Side-chain fit in a minibinder against the ZBTB5 BTB domain

This site on the BTB domain of human zinc finger and BTB domain-containing protein 5 posed a mixed chemical problem. It presented a strand edge with backbone groups available for hydrogen bonding, next to a helical surface where nonpolar side chains lay among polar and charged ones. All structures and outcomes here were computed, and none was checked by experiment.

Target sequence: CDCVIVVGNRHFKAHRSVLAACSTHFRALFSVAEGDQTMNMIQLDSEVVTAEAFAALIDMMYTSTLMLGE

Starting minibinder, 94 residues: NNSNSKKAKLSKKESLELAIDAFGNALARFITKLLEKEGKMTKKVKKKIKKIKKLLDKDPKKAAKIIKELIELLPDKSRKKAMIALNSYKKILN

The predicted pose of the binder on its target:
Amino acid sequence: CDCVIVVGNRHFKAHRSVLAACSTHFRALFSVAEGDQTMNMIQLDSEVVTAEAFAALIDMMYTSTLMLGE
Amino acid sequence: NNSNSKKAKLSKKESLELAIDAFGNALARFITKLLEKEGKMTKKVKKKIKKIKKLLDKDPKKAAKIIKELIELLPDKSRKKAMIALNSYKKILN
């Protein structure tokens, strides 16, 4: 994992490549990072995006990405 | 401790826009892959997928309706999982 998405008190470890494949917004956020090996951290507003909704999104992103590898 | 993480804190508007974009695209990819796996990629289904991709930015609620039509073609197990994902998307669209 190379990034963390924070929603409320929940921390979601993820891969930038997986998030960027599904979202131009994530792709743009990761494009401003310099060649730093430190994990990027992105905090979302938990009132409009609940931790439960984001967990479902992450599961779906990873499920569809694994299907691509076959 | 030598770590310097790049941190971004998104506003309510930015968070919502990101979620709508990410969820819509991820759901469309997920449904497409399920339909491919099931051998359901007919000419009619491909046209609906193209329409969904065009609508995701313009009218995501309309895109969600077409996504539901495609989900109904899936076998029971995949259909239940896809409907849960669609319902999550619809909640974000509010």

In the starting model, binder residues K6 to L10 ran along the target strand at M41 and Q43. The binder's first helix then crossed the domain, placing L18 against target H25 and F26, F23 against target A53, L57 and M60, and F30 against target M60 and T63. Each variant was made from the template, meaning the best design so far, and compared with it. All substitutions were in the binder.

The first variant, A19->F, enlarged a first-helix alanine that rested on target V49. It was level with the template by the score. The ring additionally reached target A53, F54 and L57, while binder D21 lost hydrogen bonds to target S23 and T24. The extra packing may have been offset by that polar loss.

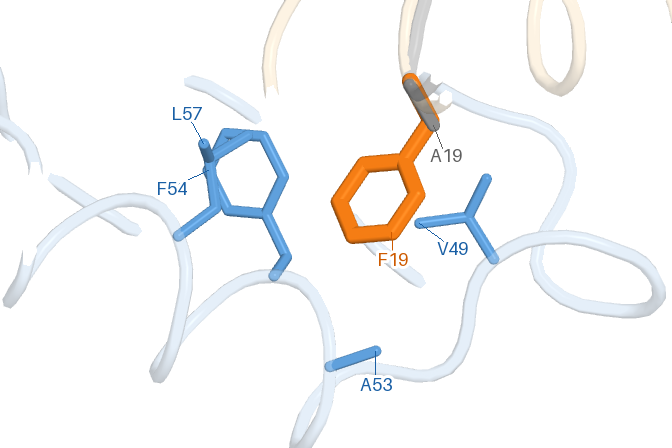
A19->F beside target V49, A53, F54 and L57, with the old side chain gray, the new one orange and target residues blue. Each close-up shows one of several predicted models, with close polar atoms joined by dashes; the text follows the consensus of the predictions, so the two can differ.

K6->G removed the side chain from a strand residue whose backbone paired with target M41. The score was essentially unchanged. Glycine kept that pairing and added backbone hydrogen bonds to target Q37 and N40, suggesting that this position worked mainly through its main chain.

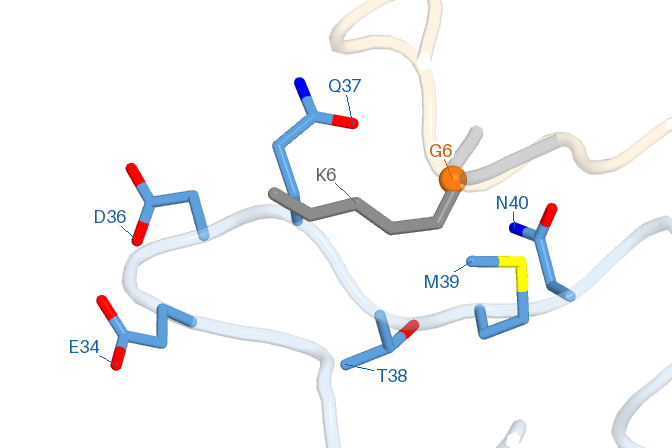
K6->G with target Q37, T38, M39 and N40.

In the same strand, A8->S added a hydroxyl to a residue paired with the backbone of target M41 and Q43. Variant and template were comparable by the score. The pairing survived, and the hydroxyl found no partner on the target, so it apparently had little to offer.

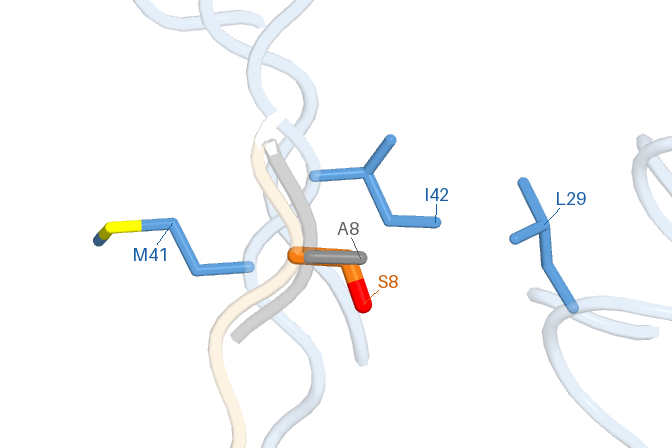
A8->S near target L29, M41 and I42.

L16->A shortened a first-helix leucine that only grazed target V48. This variant was superior by the score and became the template. Alanine made just as little contact, but binder S15 now met target V48, R29 met target S64 and K37 met target M67, while binder A19, F23 and A26 each lost some packing. Removing the bulk may have let the helix settle differently, though the contacts gave no clear explanation.

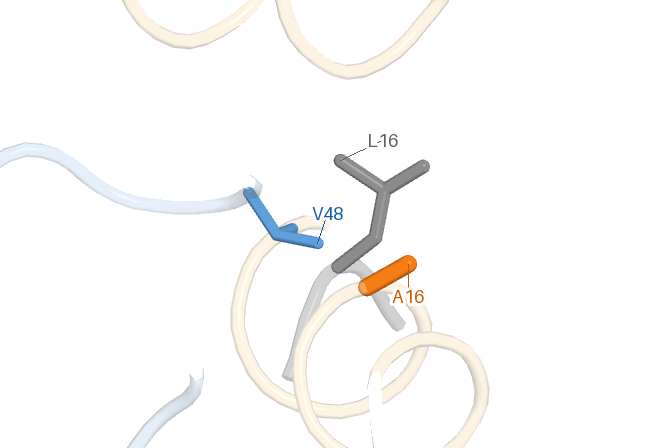
L16->A next to target V48.

K7->L + L27->F + K33->V changed a strand lysine lying on target M41, a helix leucine on target M60, and a helix lysine on target M67 and L68. The combination was slightly superior by the score, and all three were carried forward. Each new side chain kept the same partners. Nonpolar groups plausibly suited these methionine-rich surfaces better than lysines did, and aromatic rings often pack well on methionine, but no single substitution could be credited.

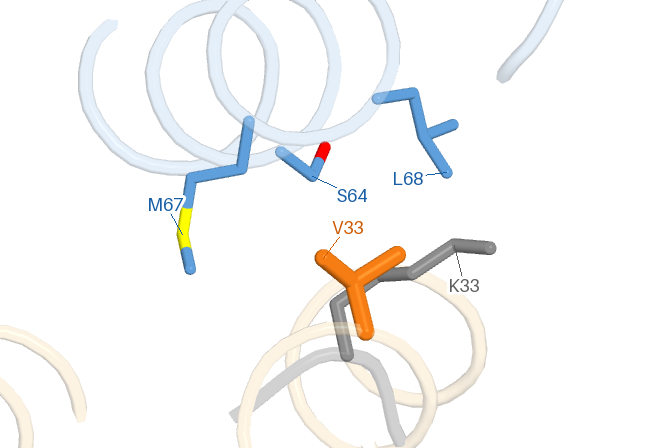
K33->V with target S64, M67 and L68.

K9->T replaced a strand lysine that leaned on target Q43. By the score, it made no real difference. Threonine lay against the same glutamine, and although its branched side chain generally favors strands, that seemed to add little to a segment already paired.

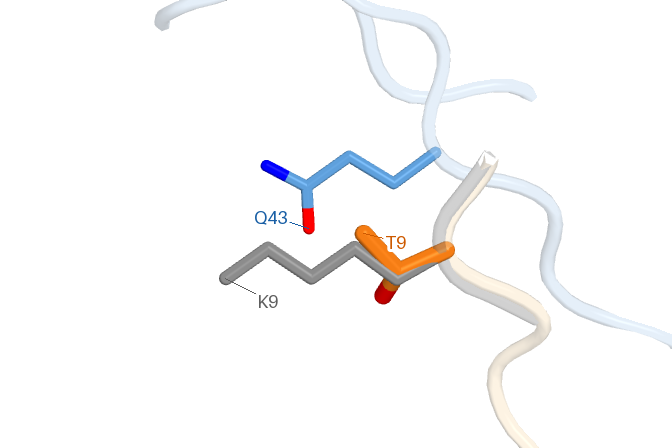
K9->T alongside target Q43.

A8->P altered the strand alanine that, in this template, touched target M39 and paired with target M41 and Q43. The result was inferior by the score. Proline kept the bond to Q43 but lost the one to M41, and binder K6 lost its pairing with target N40 and M41. Proline has no amide hydrogen to donate, which probably loosened this stretch of strand where serine had left it intact.

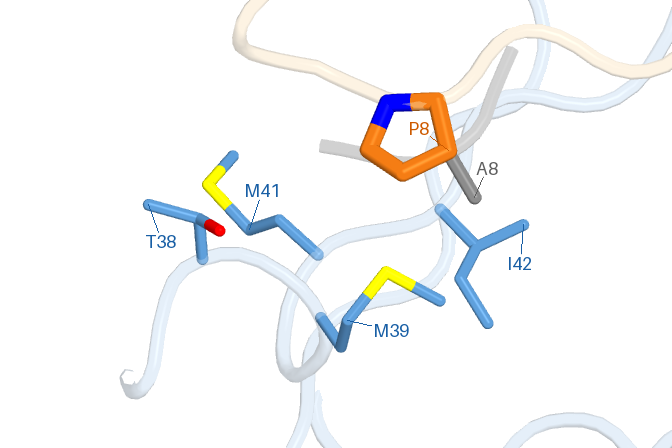
A8->P with target T38, M39, M41 and I42.

L7->H + L10->N + I92->Q put polar groups at a strand leucine on target M41, a loop leucine on target I42 and L44, and a fourth-helix isoleucine at the fringe of target V48 and V49. It proved far inferior by the score. H7 still touched M41, and N10 and Q92 hydrogen-bonded to the target backbone at Q43 and V48, respectively. However, position 10 no longer reached target I42, and binder A22 left target L57. The new bonds probably did not repay the loss of nonpolar surface, although the damage could not be assigned to one substitution.

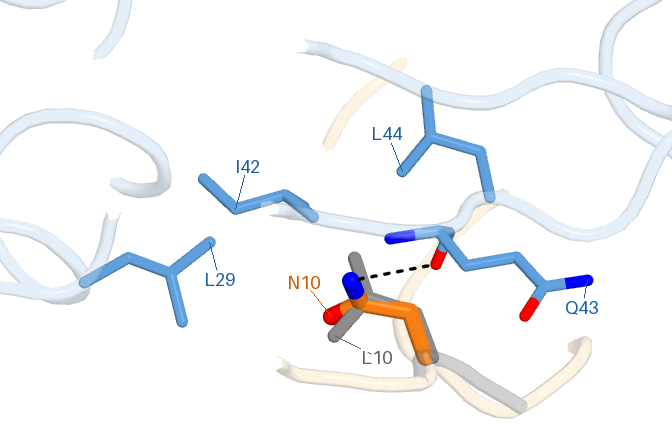
L10->N among target L29, I42, Q43 and L44.

A22->F placed a ring on the first helix where a methyl group had met target L57. By the score, this was far inferior to the template. The phenylalanine contacted target L19, C22, S23, F26, F54, L57 and M61, yet binder K37 lost target M67 and binder A85 lost target M60. The long list of neighbors likely signaled crowding, with the ring disturbing how the rest of the binder sat.

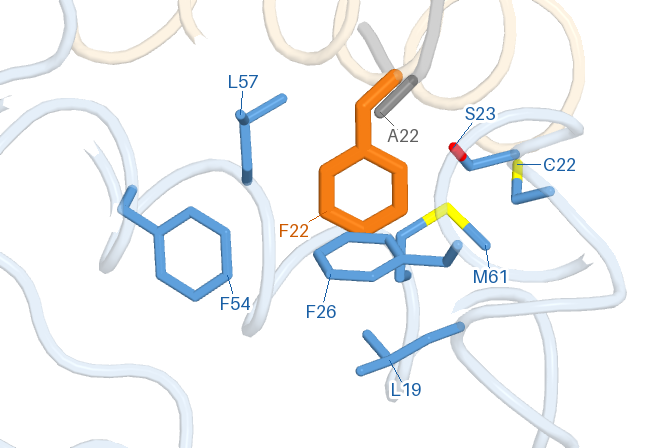
A22->F among target L19, C22, S23, F26, F54, L57 and M61.

S15->F exchanged a first-helix serine that touched target D45 and hydrogen-bonded to its backbone. The score stayed about where it was. The ring spread over target L44, D45, V48 and V49, but the hydrogen bond disappeared, as did some packing by binder L10, L18 and F23. It looked like an even trade.

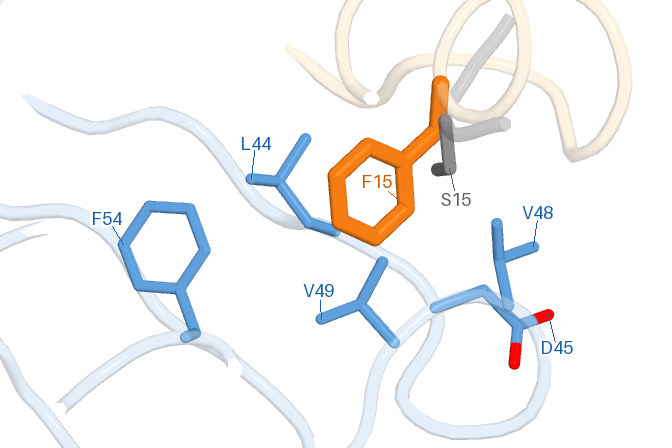
S15->F with target L44, D45, V48 and V49.

L10->W + D21->H + R29->V changed the loop leucine on target I42 and L44, a helix aspartate bonded to target S23, T24 and H25, and a helix arginine that touched target C22 and bonded to target T65. The variant came out far inferior by the score. Tryptophan added target L29, histidine touched target H25 without any of the aspartate's hydrogen bonds, and valine scarcely reached the target. Binder K6 also lost its strand pairing. Loss of the aspartate's bonds was a plausible cause, but so was the bulk of tryptophan, and the effects were not separated.

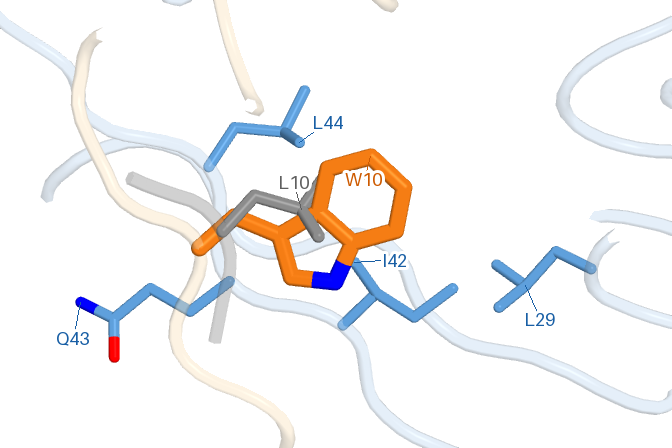
L10->W with target L29, I42, Q43 and L44.

A22->Y introduced a phenol at the alanine facing target L57. This was inferior by the score, and by a wide margin. Tyrosine pressed against much the same target residues as phenylalanine had, while binder K37, A85 and S88 lost target M67, M60 and A53, respectively. Size again seemed to be the difficulty.

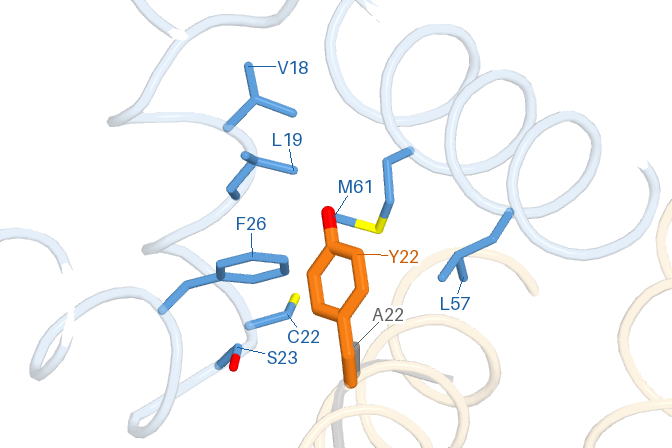
A22->Y among target L19, C22, S23, F26, L57 and M61.

K6->G was tried again on the current template, where the lysine backbone paired with target N40 and M41. The two designs were about equal by the score. Glycine preserved the pairing, supporting the view that the side chain was dispensable.

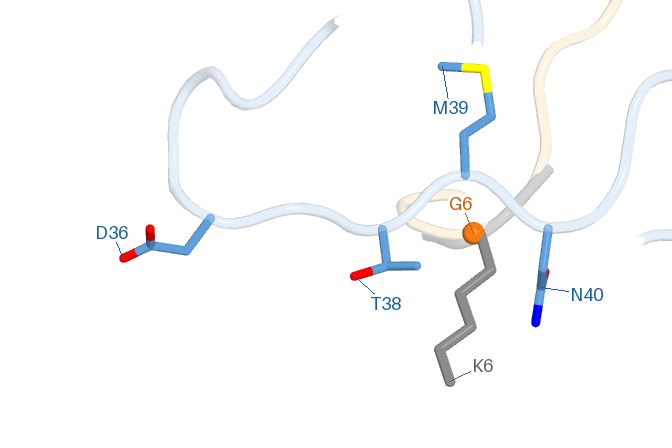
K6->G beside target D36, T38, M39 and N40.

N4->E added a charge in the N-terminal loop, where asparagine had just brushed target Q37. The score hardly moved. Glutamate made fuller contact with Q37, and binder K6 gained a salt bridge to target E34 as binder K81 lost one to target D59. Contacts from this probably mobile tail seemed to count for little.

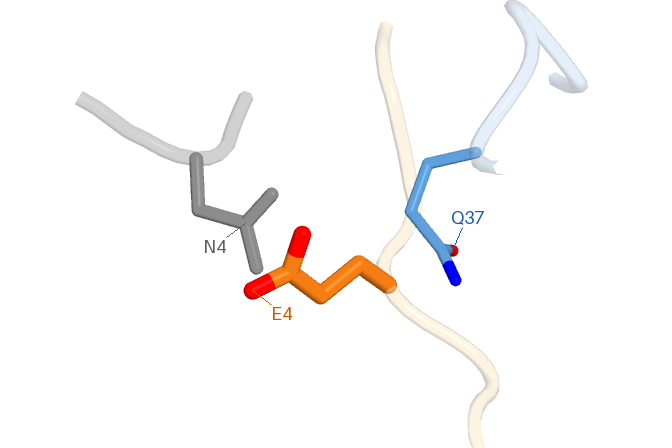
N4->E near target Q37, with the old binder laid onto the new pose.

R29->L replaced the helix arginine that lay on target C22 and bonded to target T65. It was neither superior nor inferior by the score. Leucine gave up those contacts and settled against target S64 and L68, suggesting that neither the charge nor that hydrogen bond was required.

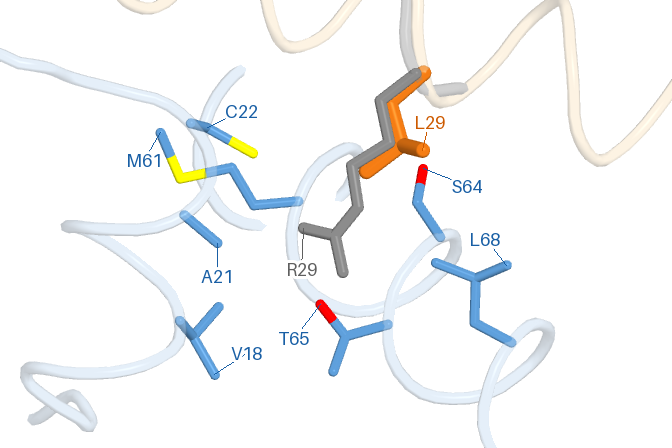
R29->L with target C22, S64, T65 and L68.

A22->H put a smaller, more polar ring in place of the alanine on target L57. The variant was far inferior by the score. Histidine contacted the same target residues as tyrosine, binder D21 lost its bond to target S23, and binder A85 and S88 lost target M60 and A53. Rings of differing polarity had fared alike, which pointed to a shortage of room.

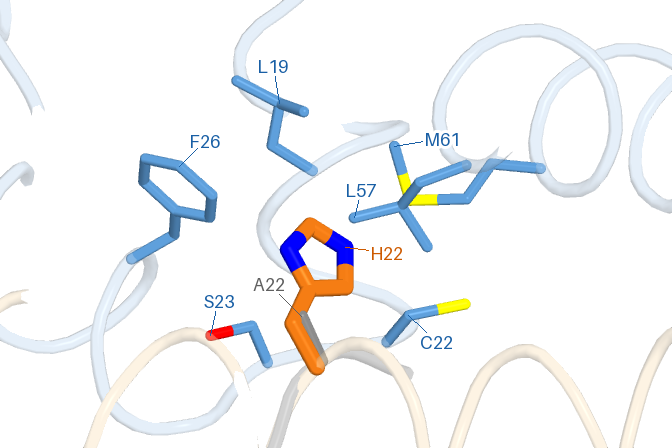
A22->H among target L19, C22, S23, F26, L57 and M61.

One helical turn along, A26->T enlarged an alanine that sat just within reach of target C22, L57, M60 and M61. Slightly superior by the score, it became the template. Threonine fitted against L57, M60 and M61, probably filling a small gap. In the binder's fourth helix, K81 gained target A56 and I84 gained target E52 and A56, although A85 and S88 lost contacts, as did A22 in the first helix.

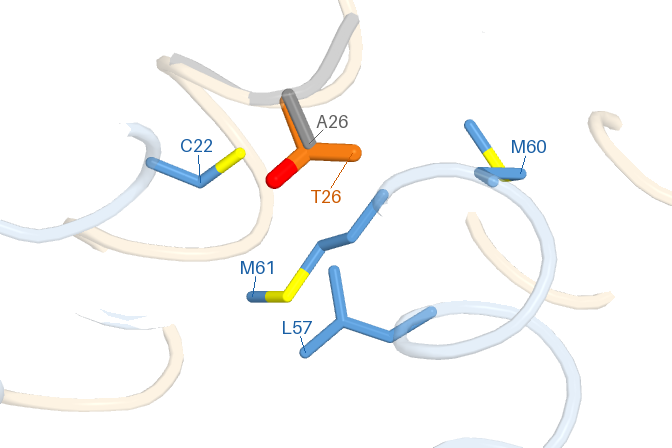
A26->T with target C22, L57, M60 and M61.

R29->S shortened the arginine, which now formed a salt bridge with target E70 as well as contacting target C22 and T65. The variant matched the template by the score and was not kept. Serine hydrogen-bonded to target S64 instead. Together with the leucine result, this suggested a tolerant position.

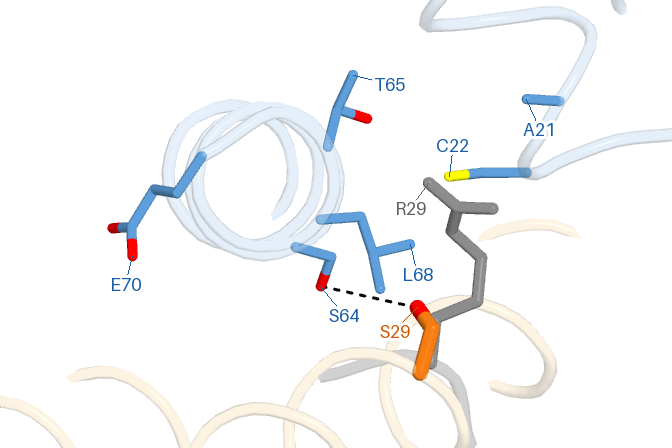
R29->S near target C22, S64, T65 and E70.

The best design overall carried K7->L + L16->A + A26->T + L27->F + K33->V. It was far superior to the start by the score, and its interface was predicted with confidence.

Final sequence: NNSNSKLAKLSKKESAELAIDAFGNTFARFITVLLEKEGKMTKKVKKKIKKIKKLLDKDPKKAAKIIKELIELLPDKSRKKAMIALNSYKKILN

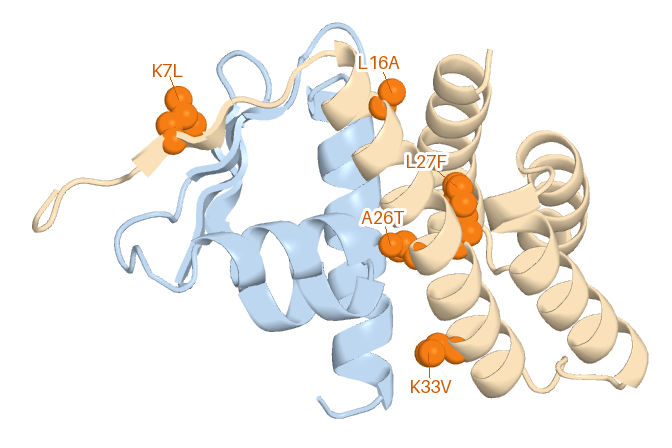
The final complex, with the target pale blue, the binder pale orange and side chains that differ from the start as orange spheres.

The predictions favored a binder that paired a strand with target M41 and Q43 and laid a closely fitted helix over target L57, M60 and M67. The strand needed its backbone hydrogen bonds more than particular side chains, accepting glycine at binder position 6, serine at 8 and threonine at 9. Along the helix, L18, F23 and F30 supplied nonpolar packing, and the preferred pattern was alanine at 16 and 22 with threonine at 26. Binder L7, F27 and V33 were modestly favored as a set. Leucine at 10 and the aspartate at 21, bonded to target S23, T24 and H25, appeared worth keeping, though both were changed only in combinations.

The clearest things to avoid were proline at binder position 8 and a ring at 22. Position 29 accepted leucine or serine, and phenylalanine at 15 or 19 brought no net gain. For predicted binding to this target, matching each side chain to the available space mattered more than adding contacts.